The target was tRNA1(Val) (adenine(37)-N6)-methyltransferase from Cytophagales: MNPAPAPKRQKNTFFQFKQFRVEQERCALKVCTDACTLGAWAPVDNVATALDIGTGTGLLALMLAQRAPQARIDAVELEADAAAQARDNVRHSPWAERIQVHAESIQAFAARTSTRYDLIVSNPPFYQNSLRSPGTARRAALHGDTLPLATLAQLATDLLQPAGRLAVLLPPGEAVSVATLLREHGWFPVKRLYLHEREEAPCLRHLQLFCRDRRGVQEETLYVRTAAQHYTDAYRRLLRDFYLIF

The starting binder was a 124-residue nanobody (VHH): QVQLVESGGGLVQPGGSLRLSCAASGFTLSDYLMGWFRQDPGKEREFVAALGLSDSNTAYADSVKGRFTISRDNAKNTLYLQMNNPKPEDTAVYYCARGEKGSPVFSDEYIDYWGQGTQVTVSS

Numbering is sequential along each chain, with no antibody scheme. The site had two main parts. Along the target's N12–K18 segment, mostly strand, lay binder CDR3 residues V105–Y110, supported by framework F37 and F47. Against the target's C-terminal Y243–F246 loop sat binder P104, L33 and several CDR2 residues. All structures and binding changes here are computational predictions, not experimental observations. Each mutant was compared with its parent, the best design up to that point.

F106→L in CDR3 likely left complex formation about unaffected, so the parent stayed. Leucine kept the backbone hydrogen bond to target Q16 but lost the ring's contact with target L244, and the binder shifted, trading a few other contacts. The aromatic ring appeared dispensable in this background.

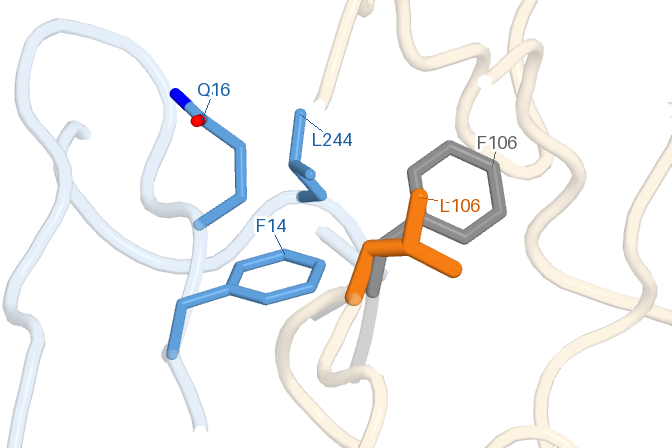
F106→L near target F14, Q16 and L244, with the old side chain gray, the new one orange and target residues blue. Throughout, dashed lines are the polar contacts of just the one model drawn; the text counts only contacts that most of the models share.

The binder with D108→V in CDR3 was predicted to underperform the parent and was dropped. Aspartate had touched target N12 and F14 and hydrogen-bonded to target T13, including its backbone. The mutant could not be placed reliably, but valine's side chain cannot make such bonds, which plausibly explained the loss.

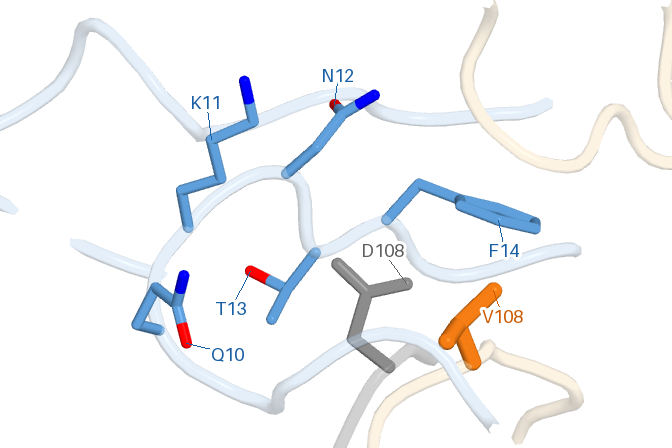
D108→V beside target N12, T13 and F14.

For L53→I in CDR2 together with F106→E, the predicted binding was greatly weakened relative to the parent. Binder L53 and F106 had rested against target I245 and L244, respectively, and the mutant gave no trustworthy complex. A charge beside that hydrophobic pair may have been costly, although neither mutation was tested alone.

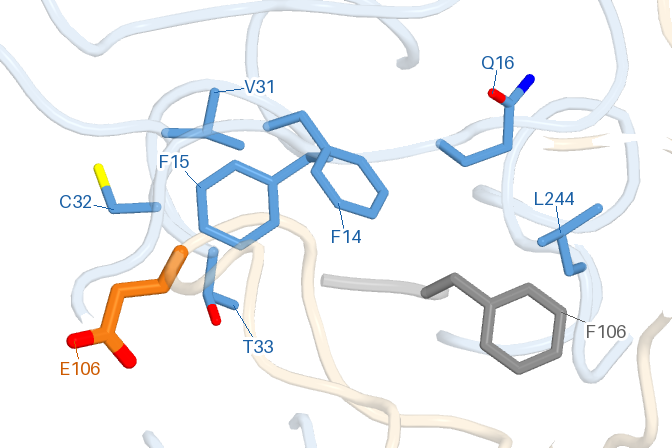
F106→E laid onto the parent's pose, with target F14, F15, Q16 and L244.

Versus the parent, the CDR2 mutant N57→M was probably a much weaker binder. Asparagine had lain against target F246 and hydrogen-bonded to its backbone. A longer, nonpolar side chain may have suited this end of the target chain poorly, but without a dependable model of the mutant the cause remained uncertain.

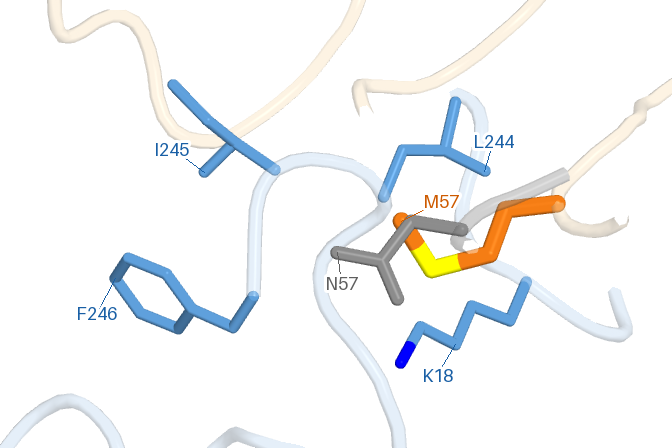
N57→M with target K18, L244, I245 and F246.

Combining P104→L and D108→Y likely disfavored complex formation strongly, and no convincing binding geometry emerged. Proline had nestled against target Y243 while its backbone bonded to target L244 and I245. The pair removed both a ring that restrains CDR3 and the aspartate that bonded to target T13, so either could have been responsible.

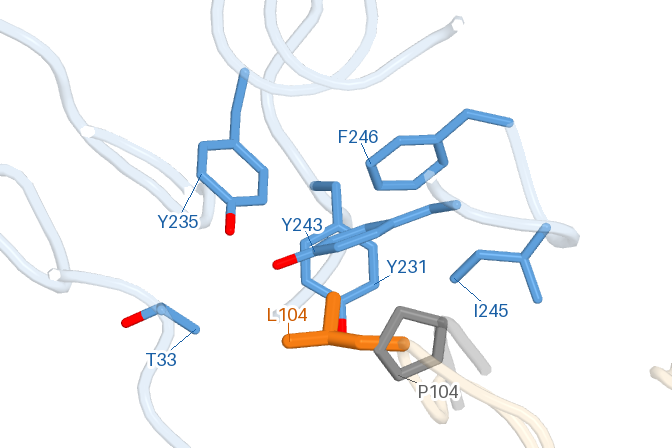
P104→L among target Y231, Y243, I245 and F246.

The binder carrying D112→M in CDR3 was expected to fall short of the parent. Aspartate had only grazed target A6, whereas methionine settled against target N12. The binder shifted, gaining contacts with target P7, Q10 and F14 but losing hydrogen bonds to target Y231, I245 and F246. Gains on one side of the site apparently failed to cover losses on the other.

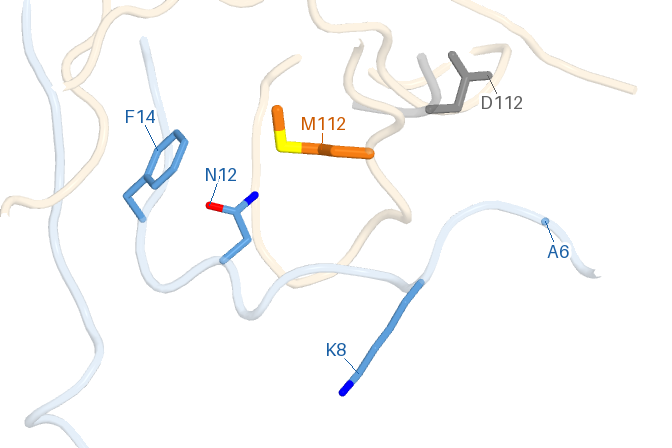
D112→M near target A6, K8, N12 and F14.

For D108→N, the prediction was improved binding, and this mutant became the parent. Where aspartate had bonded to target T13, asparagine bonded to the backbone of target N12 and F14. An amide both donates and accepts hydrogen bonds, which probably suited this strand better than a carboxylate that only accepts. The pose also shifted: among other changes, binder F47 reached target F14, and binder N57 lost its bond to target F246, so that bond was evidently not essential.

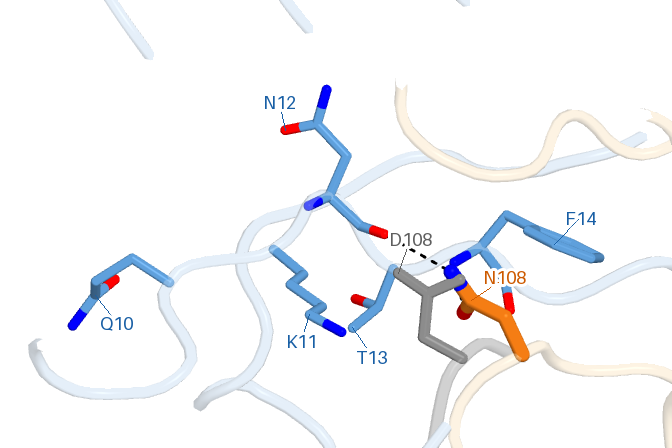
D108→N alongside target Q10, N12, T13 and F14.

Against the new parent, the CDR3 mutant E109→I was probably the stronger binder, and it was carried forward. Glutamate had touched target T13 and formed a salt bridge with target R26. Isoleucine gave up the bridge, kept T13 and added target F15 and L29, while binder Y110 gained contact with target K30 and a bond to the backbone of target V31. Covering this hydrophobic patch seemed worth more than the charge pair.

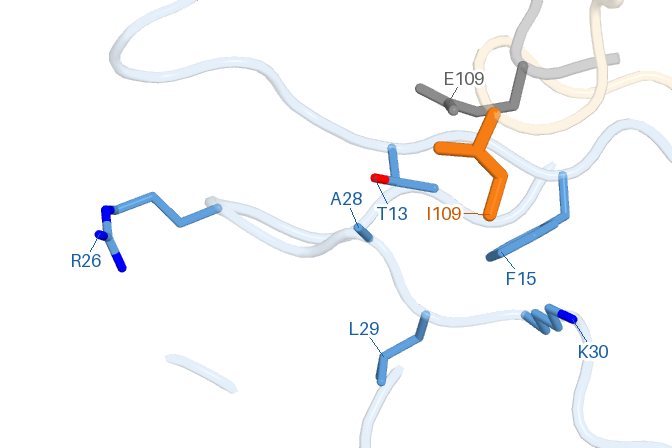
E109→I with target T13, F15, R26 and L29.

G99→A plus G102→D, both in CDR3, likely favored complex formation, and both joined the parent. The contacts did not explain why. Position 99 had no persistent target contact before or after, and position 102 kept its backbone hydrogen bond to target Y231. Replacing glycines may have stiffened the loop, but neither mutation could be credited separately.

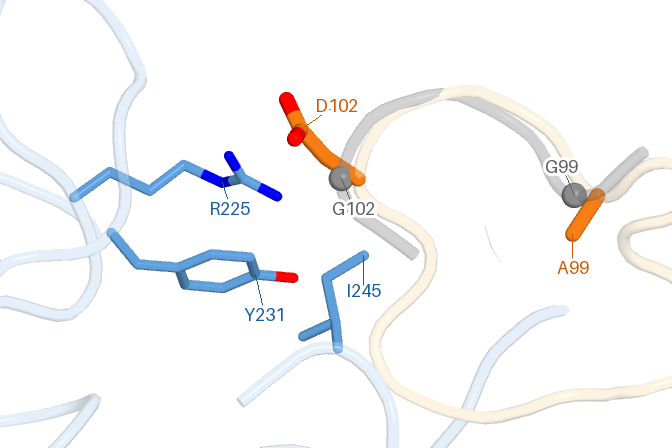
G102→D and G99→A, shown with target R225, Y231 and I245.

The binder with D102→E roughly matched the parent in predicted binding, so aspartate stayed. Glutamate kept the backbone bond to target Y231 and added a salt bridge to target R225 and a hydrogen bond to target H230, while binder E44 lost its bond to target K11. The cost of desolvating and ordering a longer side chain may have offset the new interactions.

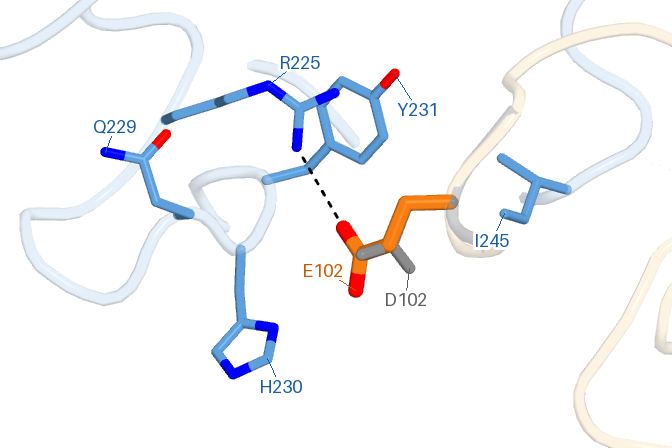
D102→E near target R225, H230 and Y231.

With G52→M in CDR2, computed binding was far weaker than the parent's. Glycine had scarcely reached target L244. Methionine pressed against target L244 and I245, but binder L33 lost contact with I245 and binder F106 with target F14. The added bulk probably crowded an interface that already fitted closely.

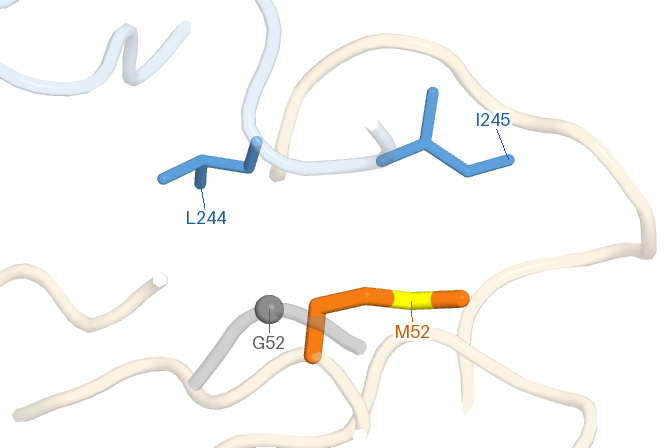
G52→M beside target L244 and I245.

Compared with the parent, the CDR3 mutant S107→L probably bound much more weakly. Serine had hydrogen-bonded to the backbone of target F14 and sat against target F15. The mutant's placement was unresolved, but leucine lacks the hydroxyl and may have been too large so close to the strand.

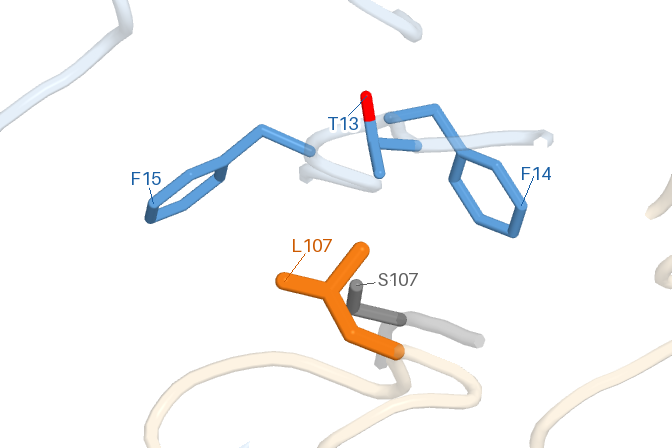
S107→L next to target T13, F14 and F15.

P104→I with V105→Y likely disfavored complex formation by a wide margin. Isoleucine touched target Y231 and Y243 but lacked proline's backbone bonds to target L244 and I245. Tyrosine kept valine's contacts with target F15 and F17, but exchanged target Q16 and Y243 for L29 and a hydrogen bond to T33. Together they seemed to unseat the segment bridging both parts of the site, though their separate effects were unknown.

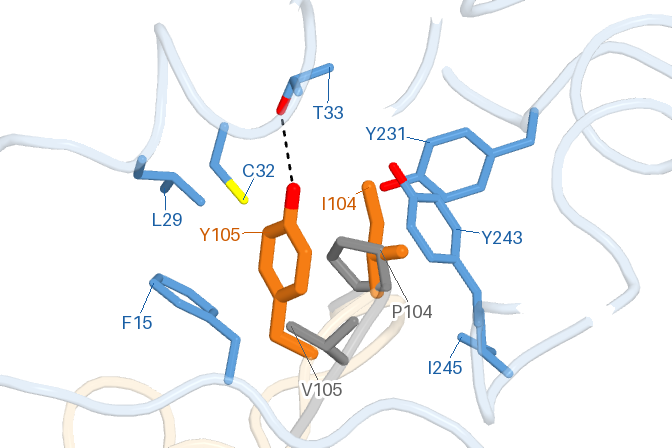
V105→Y and P104→I among target F15, L29, T33, Y231 and Y243.

The binder with N108→V was predicted to trail the parent. In the parent, asparagine hydrogen-bonded to target Q10 as well as the backbone of target N12 and F14. Valine merely touched Q10. As with the earlier valine here, the loss suggested that this position needed a hydrogen-bonding side chain.

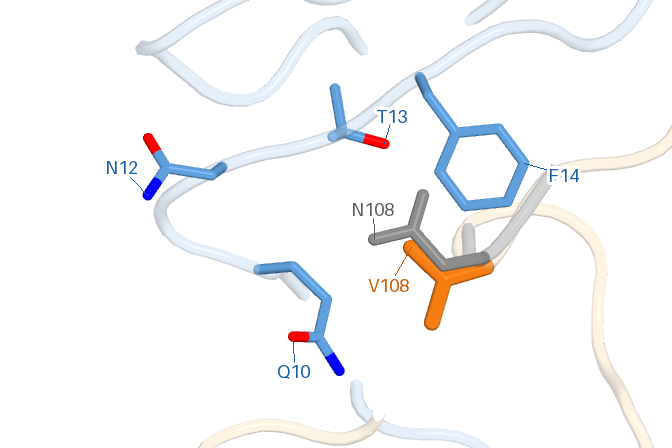
N108→V with target Q10, N12, T13 and F14.

For A59→Q in CDR2, the prediction was sharply weakened binding. Alanine had simply rested on target Q16. Glutamine contacted target Q16 and K18 and hydrogen-bonded to both, the latter through its backbone, so the contacts did not account for the drop. Fitting a larger polar group there may have cost more than its bonds returned.

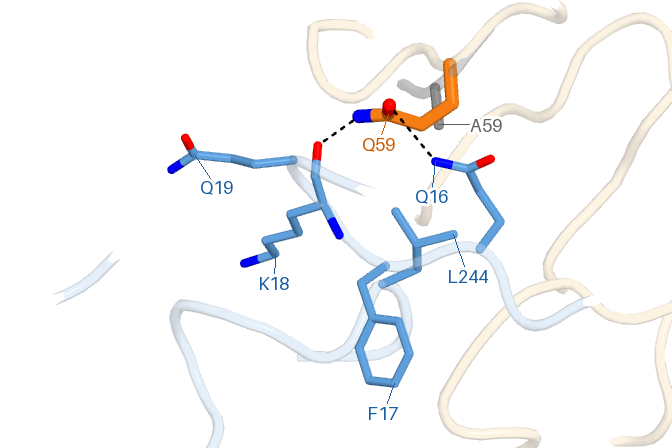
A59→Q near target Q16, F17 and K18.

Versus the parent, the CDR3 double mutant N108→D with Y110→S was probably the weaker binder, and it was not kept. Aspartate returned to bonding with target T13 in place of target Q10, N12 and F14. Serine retained none of tyrosine's contacts with target F15, K30 and V31. Aspartate had already fared worse than asparagine in an earlier background, so the tyrosine's share of the loss was unclear.

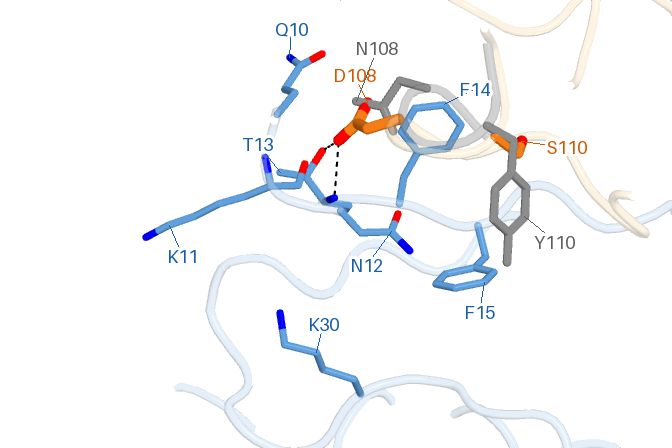
N108→D and Y110→S with target N12, T13, F14, F15 and K30.

The best design overall carried G99→A, G102→D, D108→N and E109→I, and was predicted to bind far better than the start, with a confidently modelled interface: QVQLVESGGGLVQPGGSLRLSCAASGFTLSDYLMGWFRQDPGKEREFVAALGLSDSNTAYADSVKGRFTISRDNAKNTLYLQMNNPKPEDTAVYYCARAEKDSPVFSNIYIDYWGQGTQVTVSS

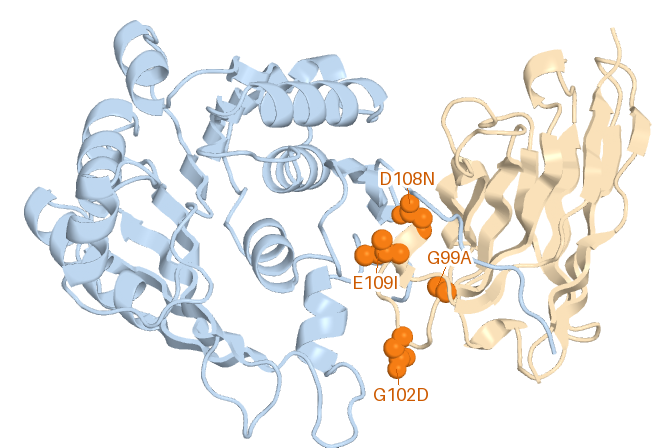
The whole final complex, with the target pale blue, the binder pale orange and side chains that differ from the start as orange spheres.

For this target, the predictions favored a binder whose CDR3 residues 104–110 tied the N-terminal strand to the C-terminal loop. In the best design, P104 made backbone bonds to target L244 and I245, and compact V105 fitted among target F15, F17 and Y243. Position 106 paired with the backbone of target Q16 and had accepted either phenylalanine or leucine. Along the strand, the preference was for small hydrogen-bonding side chains, serine at 107 and asparagine at 108, followed by hydrophobic isoleucine at 109 against target F15 and L29. Binder Y110 extended that patch, F37 and F47 covered target F14, and L33 and L53 met the target's C-terminal loop. A99 and D102 helped as a pair, with glutamate about equally good at 102.

The predictions argued against aliphatic side chains at binder 107 and 108, methionine at 57 or 112, and extra bulk at 52 or 59. Double mutants that replaced P104 or put a charge at 106 also fared badly, though the blame there was less certain. Extra contacts alone were a poor guide: the favored designs matched polar groups to the target's backbone and nonpolar groups to its hydrophobic patches while keeping both parts of the site engaged.